The target is a DUF2505 domain-containing protein from Propionibacteriaceae, possibly a single domain of it. Its binding site is a largely hydrophobic surface formed by helices, strands and loops, and the design is a 92-residue helical minibinder. All structures and effects on binding described here come from computational prediction, not laboratory measurement.

Target sequence: MKLAFQQAFPATPDRVVDLLRNEEFIADVASHAGAKEHSARILADRTELDMEIPTPANVQSVIGKTVKLSLMMQFSGARSDGSIPGSVEVKVPGMPVEAAALGLLTPQDGNTVGTYDGELKVKIPLVGKRVEAQIEPFVVAAFRGIEKRAGVWLTR

Starting binder sequence: SEELKKEVYEFIKDLEKYMEKKFEKGLIDEEYQKPFRGLFKILYDLVDVLGEDDDAEDDDEEDYFEALEKLAGLLLLFFNLAIPYKDVFDSD

This is the structural model for those sequences.
Amino acid sequence: MKLAFQQAFPATPDRVVDLLRNEEFIADVASHAGAKEHSARILADRTELDMEIPTPANVQSVIGKTVKLSLMMQFSGARSDGSIPGSVEVKVPGMPVEAAALGLLTPQDGNTVGTYDGELKVKIPLVGKRVEAQIEPFVVAAFRGIEKRAGVWLTR
Amino acid sequence: SEELKKEVYEFIKDLEKYMEKKFEKGLIDEEYQKPFRGLFKILYDLVDVLGEDDDAEDDDEEDYFEALEKLAGLLLLFFNLAIPYKDVFDSD
Repeated sequence: MKLAFQQAFPATPDRVVDLLRNEEFIADVASHAGAKEHSARILADRTELDMEIPTPANVQSVIGKTVKLSLMMQFSGARSDGSIPGSVEVKVPGMPVEAAALGLLTPQDGNTVGTYDGELKVKIPLVGKRVEAQIEPFVVAAFRGIEKRAGVWLTR
Repeated sequence: SEELKKEVYEFIKDLEKYMEKKFEKGLIDEEYQKPFRGLFKILYDLVDVLGEDDDAEDDDEEDYFEALEKLAGLLLLFFNLAIPYKDVFDSD
């Protein structure tokens, strides 16, 4: 399924990328996602975040004690107009869902507009496409959650 | 097969009841309720077919069972994740 969405950040693209490479911010994102444990790796060209999120006791016999999420955010160098290209990947080990998108952080009056274009894939026989249509709002909402946390950090 | 179908129906109904209680408590944003109900409809559609298709090939039945298991897992994943988008009970 095709994914397309936008983000707005109250800071320049270089400040947004600096925040996405900030270990304390990444820990804040993991905490608000409900992770009991996380591992963040800040590399020269990307940020990698692995999270373990606990499951309720009454469903652990079905889906296990935790759910693992893997997020990768990659950033290129700024263009002459100040825009920053990048990419994101979300994987759920052991679950039949993954998402990936190409993104562009564009400067706009001292702020940033992020535009993303990519795909959501659900590998479930018979119903994968129907499931993709239902879970797309959750995928977009996850990016909205990061956007919200970034807005808090960039304005305080 | 009929016993399995009945057990799966009861499991799905219990899960739906559990999730509806969380919706009533405001623990999950209202905008996610429609997607969750959409996922439950897909689950029920799969269960309705599972026990009726005596002429189905073994591969088709295995696909229905795999789809049920994986969809239930995804539903629980997104249910678990949707709660953290709300502040904790004493937030603000």

Substitutions are always in the binder, and the residues they contact belong to the target. Each variant is built on, and compared with, the best design so far.

## Variant 1

In the binder's third helix, Asn80 hydrogen-bonds to the backbone of target Pro54 and rests against Thr55 and Pro56, while Pro84 has no steady contact. Does binding survive Asn80Val and Pro84Ala intact?

Yes, and it is predicted to improve, so both are kept. Val80 retains only Thr55, and Ala84 brushes target His32, Ala33, Gly34 and Ile53. Valine may suit these nonpolar surroundings, or removing proline may steady the helix.

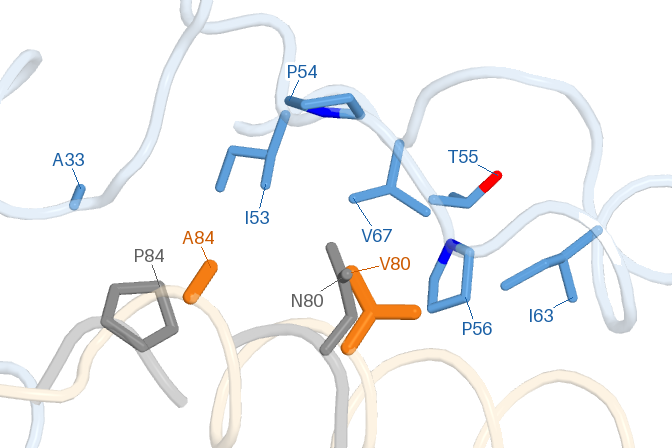
Asn80Val and Pro84Ala near target Ile53, Pro54, Thr55 and Pro56, with old side chains gray, new ones orange and target residues blue. These views use one predicted model apiece and draw its polar contacts as dashes; the text goes by what most predictions agree on, which may be fewer bonds.

## Variant 2

Lys22 makes no steady contact, Pro35 in the second helix touches target Phe138, and loop residue Val88 touches Ala141. Do Lys22Asp, Pro35Arg and Val88Ile leave binding intact?

Yes, predicted binding is essentially untouched, and none is adopted. Arg35 hydrogen-bonds to the backbone of target Ala133 and adds Gln134 and Pro137, while Ile88 adds Ala142 and Gly145. Extra contacts do not guarantee a gain.

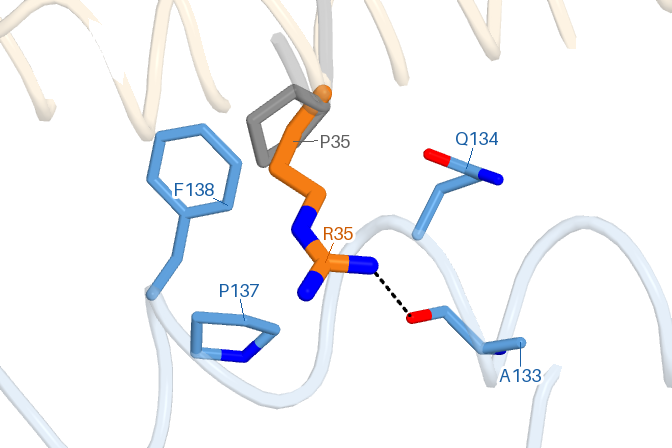
Pro35Arg with target Ala133, Gln134, Pro137 and Phe138.

## Variant 3

In the third helix, Ala67 lies against target Pro125, and Gly73 grazes Ile63 and Met95. Are Ala67Ser and Gly73Arg likely to make the binder stickier?

No, predicted binding is about unchanged, and neither is kept. Ser67 hydrogen-bonds to the target backbone at Pro125, and Arg73 does so at Val62 and Gly94. These bonds may only repay the cost of displacing water.

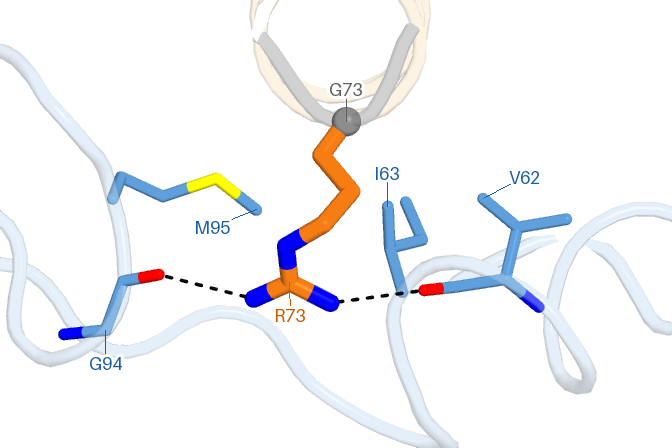
Gly73Arg with target Val62, Ile63, Gly94 and Met95.

## Variant 4

Leu39 nestles against target Val131, Gln134 and Ile135, Ala67 against Pro125, and Leu77 against Val67, Val92 and Met95. Does the Leu39Arg, Ala67Met, Leu77Ala variant bind more tightly than the best design so far?

No, it is predicted to bind far less tightly and is dropped. No reliable complex emerges. Arg39 may force a charge into a hydrophobic patch, or Met67 may crowd the target loop.

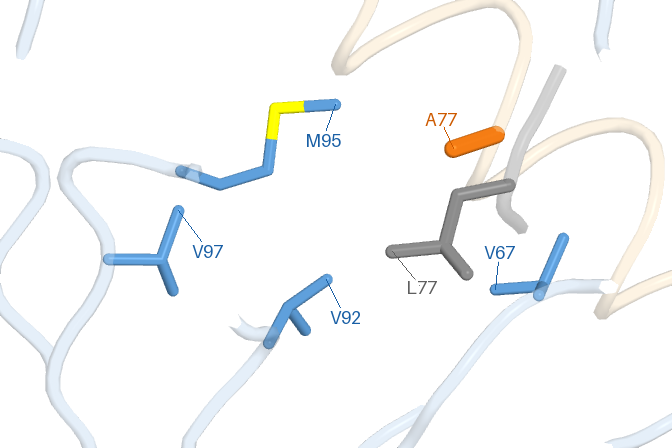
Leu77Ala with target Val67, Val92, Met95 and Val97.

## Variant 5

Tyr32 covers target Phe138 and Ala141, and Leu74 meets Val97 and Val122. Tyr32Met with Leu74Glu would impair recognition of the target. True?

True, predicted recognition suffers severely, and the pair is discarded. The binder finds no dependable placement. Burying glutamate between valines is probably costly, though losing the aromatic ring may contribute.

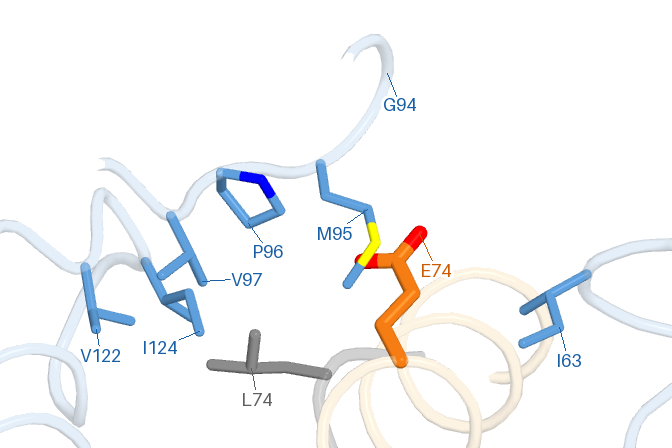
Leu74Glu with target Pro96, Val97, Val122 and Ile124.

## Variant 6

Ala67 touches target Pro125, Leu77 touches Val67, Val92 and Met95, and the terminal Asp92 has no steady partner. Does binding survive Ala67Ser, Leu77Ala and Asp92Asn intact?

Yes, modelled binding improves, and all three carry forward. Ser67 bonds to the Pro125 backbone, and Ala77 keeps target Val67 and Met95. Binder Val80 gains Pro56 and Val67, and Leu81 gains Ile53, so a smaller residue 77 may let the helix settle closer. Leu77Ala alone is thus unlikely to explain variant 4.

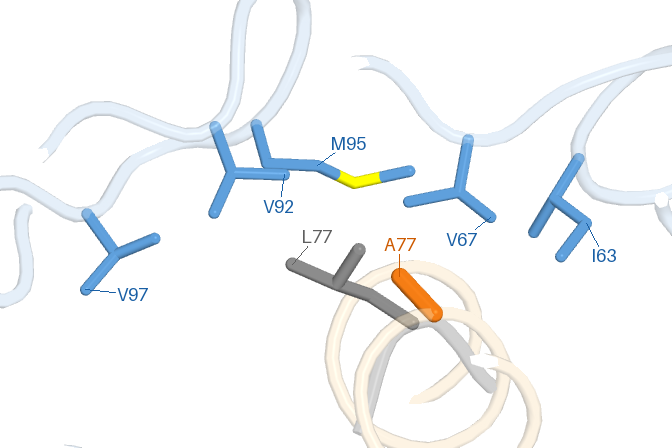
Leu77Ala with target Ile63, Val67, Val92 and Met95.

## Variant 7

Tyr32 spans target Pro137, Phe138 and Ala141, Lys41 skims Arg130, and Lys70 lies along Pro96 and Ile124. Do Tyr32Leu, Lys41Gln and Lys70Tyr leave binding intact?

No, they impair predicted binding and are set aside. Leu32 loses Ala141, Gln41 has no steady contact, and Tyr70 keeps lysine's partners. Leucine may cover the target helix less well than a flat ring, but the other substitutions could matter too.

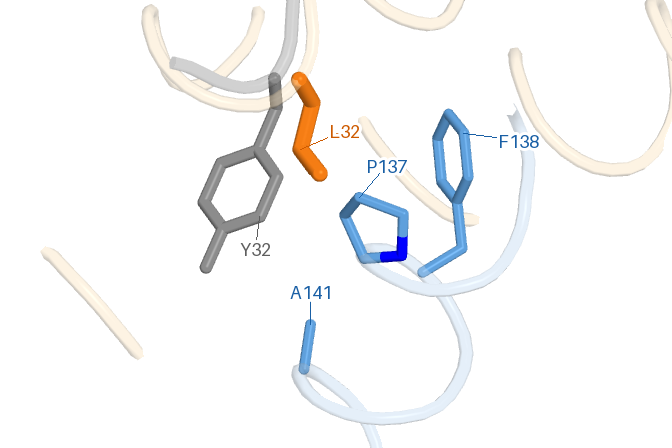
Tyr32Leu with target Pro137, Phe138 and Ala141.

## Variant 8

Glu66 touches target Pro125, Phe78 contacts Val97, Ile135 and Phe138, and Phe89 contacts Phe138 and Ala141. Are Glu66Gln, Phe78Val and Phe89Val likely to make the binder stickier?

No, binding is expected to stay about level, and the variant is not kept. Gln66 only grazes Pro125, Val78 retains just Phe138, and Val89 loses steady contact. Binder Leu74 now reaches Ile135, perhaps compensating in part.

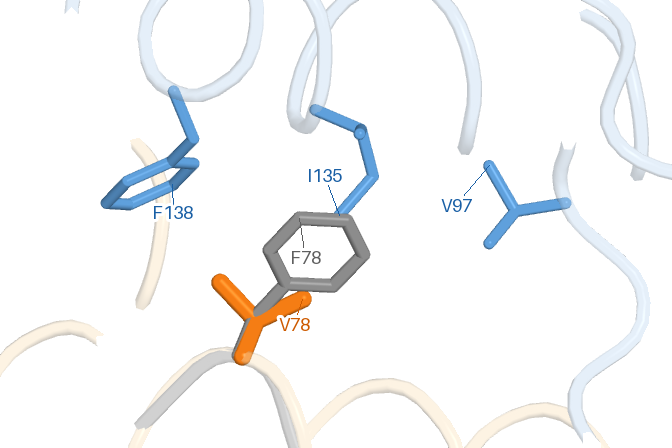
Phe78Val with target Val97, Ile135 and Phe138.

## Variant 9

Lys34 skims target Gln134, Ile42 sits against Val127, Arg130 and Val131, and Ala84 brushes His32, Ala33, Gly34 and Ile53. Does the Lys34Tyr, Ile42Ala, Ala84Asp variant bind more tightly than the best design so far?

No, far less tightly in the prediction, and it is rejected. Its bound position is uncertain. Ala42 would plausibly leave a hydrophobic gap, and Asp84 would bring charge close to target Ile53.

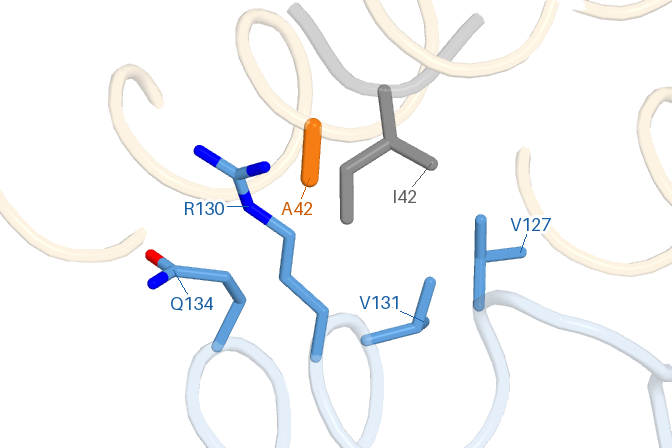
Ile42Ala with target Val127, Arg130, Val131 and Gln134.

## Variant 10

Gly38 lies just within reach of target Gln134, Leu71 presses on Ile124 and Val131, and Phe89 on Phe138 and Ala141. Gly38Asn, Leu71Glu and Phe89Met would impair recognition. True?

True, computed recognition falls sharply, and none is retained. No trustworthy complex forms. Since position 89 has already tolerated valine, a buried Glu71 is the likelier culprit, although Asn38 may also interfere.

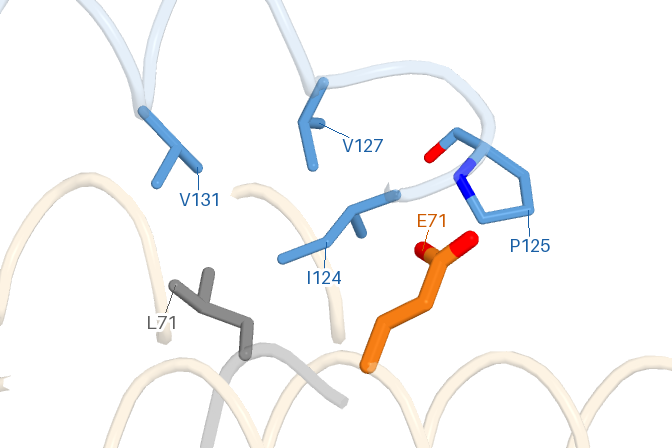
Leu71Glu, laid onto the earlier design's pose, with target Ile124, Pro125, Val127 and Val131.

## Variant 11

Pro35 touches target Phe138, Tyr64 rests on Leu126, and Gly73 grazes Ile63 and Met95. Does binding survive Pro35Arg, Tyr64Ile and Gly73Arg intact?

Yes, and it strengthens in the prediction, making this the best design so far. Arg35 stretches along Gln134, Pro137 and Phe138, while Ile64 only skims Leu126. Arg73 lies against Ile63 and Met95 and bonds to the Val62 and Gly94 backbone. Arginine can pack with its stem while its tip stays polar, but each appeared earlier without a gain, so the combination may matter.

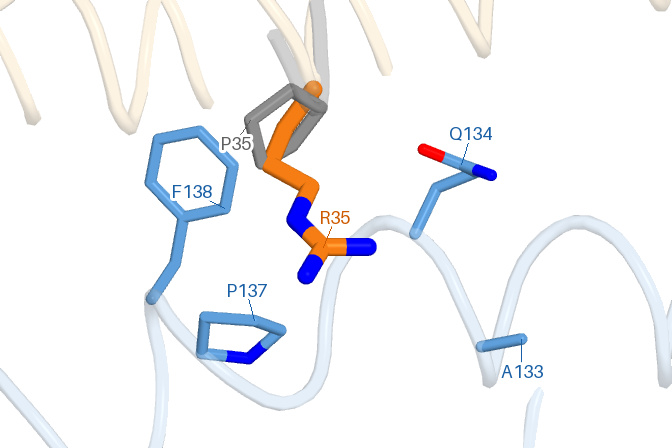
Pro35Arg with target Ala133, Gln134, Pro137 and Phe138.

## Variant 12

Phe36 meets target Phe138, Leu39 meets Val131, Gln134 and Ile135, and Ala77 meets Val67 and Met95. Do Phe36Tyr, Leu39Met and Ala77Arg leave binding intact?

No, predicted binding weakens, and they are dropped. Tyr36 keeps Phe138, but Met39 loses Val131. Arg77 bonds to the backbone of target Ile63, while binder Arg73 loses its bond to Gly94. A long, charged residue 77 may fit poorly in this nonpolar spot.

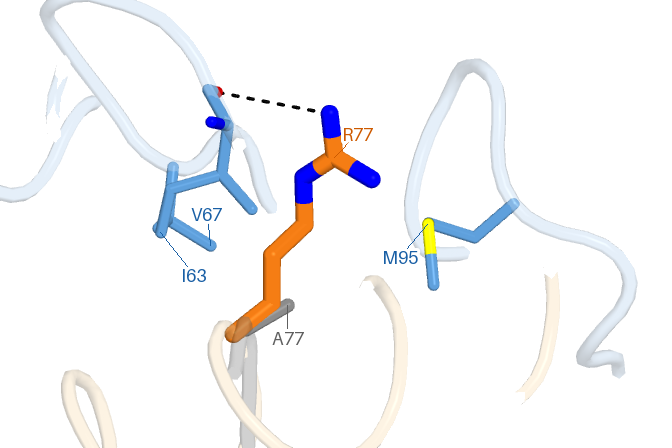
Ala77Arg with target Ile63, Val67 and Met95.

## Variant 13

Tyr18, in the first helix, leans on target Asn58 and Val59, and Lys70 on Pro96 and Ile124. Are Tyr18Glu and Lys70Ile likely to make the binder stickier?

No, it is predicted to be less sticky, so neither stays. Glu18 has no steady contact, Ile70 keeps lysine's partners, and binder Arg73 loses its Gly94 bond. Losing the tyrosine's packing is a plausible cause, though both replacements of Lys70 have now accompanied a decline.

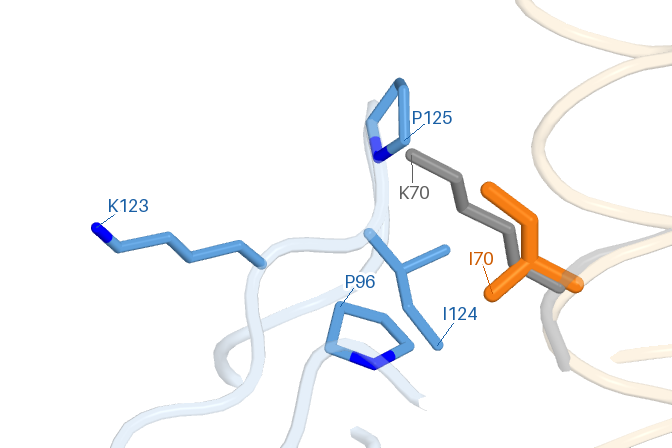
Lys70Ile with target Pro96, Lys123, Ile124 and Pro125.

## Variant 14

Leu39 contacts target Val131, Gln134 and Ile135, Ser67 bonds to the Pro125 backbone, and Leu74 touches Val97. Does the Leu39Ile, Ser67Ala, Leu74Val variant bind more tightly than the best design so far?

No, it is modelled to bind about as tightly and is not adopted. Ile39 keeps only Gln134, Ala67 rests on Pro125, and Val74 touches Pro96 and Val97. Similar nonpolar side chains seem acceptable here, and the serine's bond dispensable.

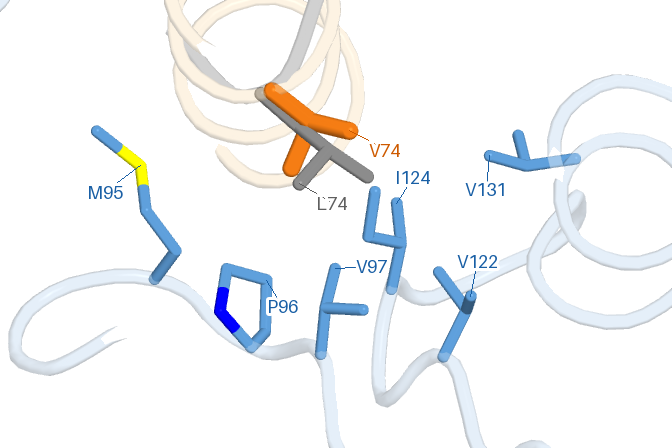
Leu74Val with target Met95, Pro96, Val97 and Ile124.

## Variant 15

Phe36 touches target Phe138, Glu66 touches Pro125, and Phe78 touches Ile135 and Phe138. Phe36Ser, Glu66Met and Phe78Arg would impair recognition. True?

True, predicted recognition is greatly impaired, and the variant is discarded. No convincing placement is found. Position 78 has tolerated valine, so charge there, or a small polar residue at 36, probably disrupts the hydrophobic cluster around target Phe138.

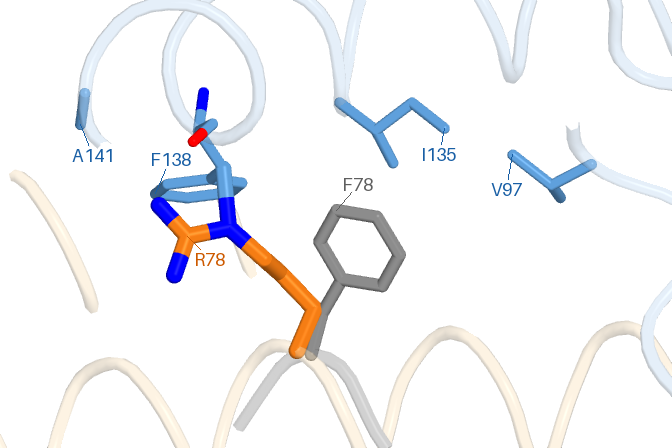
Phe78Arg with target Val97, Ile135, Phe138 and Ala141.

## Variant 16

Asp63 lies against target Pro125 and Leu126, and loop residue Asp87 against His32. Does binding survive Asp63Glu and Asp87Lys intact?

Yes, predicted binding holds about steady, and neither is kept. Glu63 preserves both partners, while Lys87 has no steady contact and binder Val88 picks up His32. These positions are probably peripheral enough to accept change.

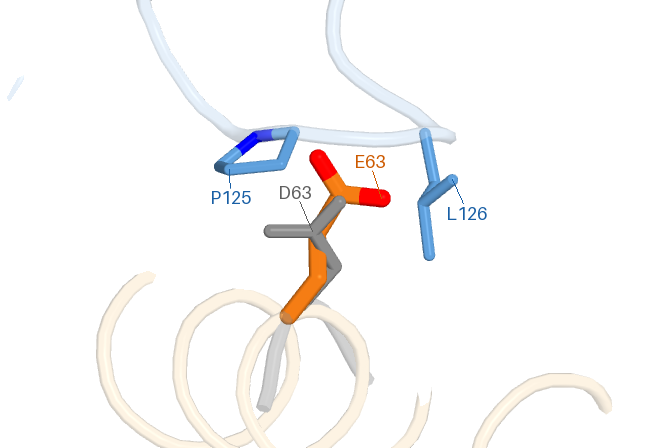
Asp63Glu with target Pro125 and Leu126.

## Variant 17

Ser67 bonds to the backbone of target Pro125, Leu81 sits against Ile53 and Val67, and Ala84 brushes His32, Ala33, Gly34 and Ile53. Do Ser67Trp, Leu81Glu and Ala84Ile leave binding intact?

No, they badly impair predicted binding and are rejected. Trp67 touches Ile124 and Pro125 without the hydrogen bond, and binder Asp63 loses Pro125 and Leu126. Glu81 leaves leucine's partners and merely skims Phe138 and Ala142, while Ile84 grazes Pro54. Charge at 81 and bulk at 67 or 84 likely unseat the helix.

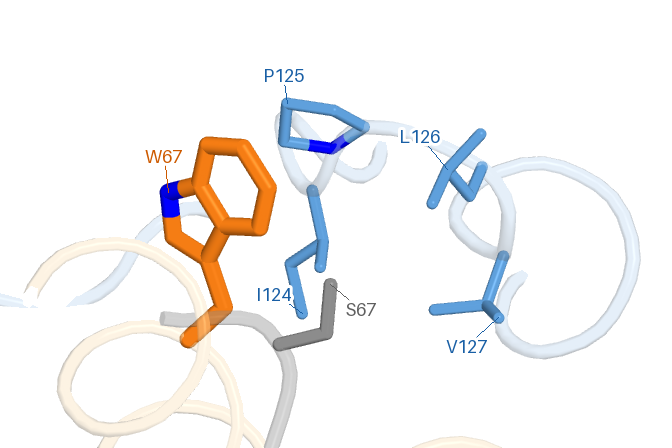
Ser67Trp with target Ile124, Pro125, Leu126 and Val127.

## What this target wants

The best design overall is variant 11, which carries Pro35Arg, Tyr64Ile, Ala67Ser, Gly73Arg, Leu77Ala, Asn80Val, Pro84Ala and Asp92Asn. It is predicted to bind far better than the starting design, with a confidently modelled interface.

Final binder sequence: SEELKKEVYEFIKDLEKYMEKKFEKGLIDEEYQKRFRGLFKILYDLVDVLGEDDDAEDDDEEDIFESLEKLARLLLAFFVLAIAYKDVFDSN

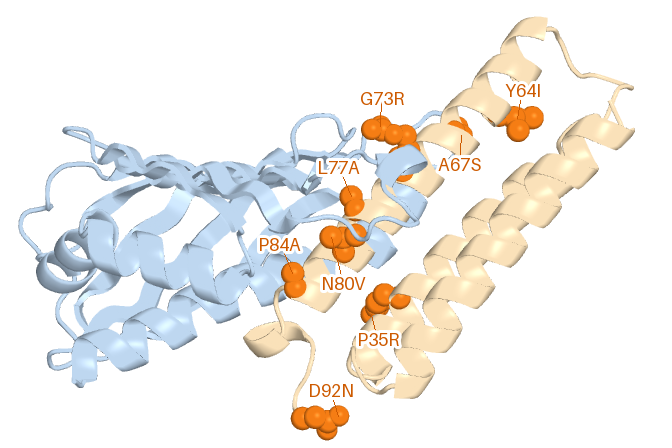
The whole final complex, with the target pale blue, the binder pale orange and side chains that differ from the start as orange spheres.

Because substitutions come in groups, lessons about single positions remain inferences. The predictions favor a nonpolar core on the binder's second and third helices. Positions 36, 39, 42, 71 and 78 cover target Val127, Val131, Ile135 and Phe138, while 74, 76, 80 and 81 meet Val97, Val62, Pro56 and Ile53, respectively. Somewhat smaller hydrophobic residues appear tolerable at 74 and 78.

Around this core, the predictions favor tyrosine at binder positions 18 and 32, lysine at 70, serine or alanine at 67, and alanine at 77 and 84. Arginines at 35 and 73 fit well, and binder Asp45 forms a salt bridge with target Arg130.

They argue against charge at binder positions 39, 71, 74, 77, 78, 81 and 84, against bulk at 67 and 84, and against cutting 36 or 42 down to a small side chain.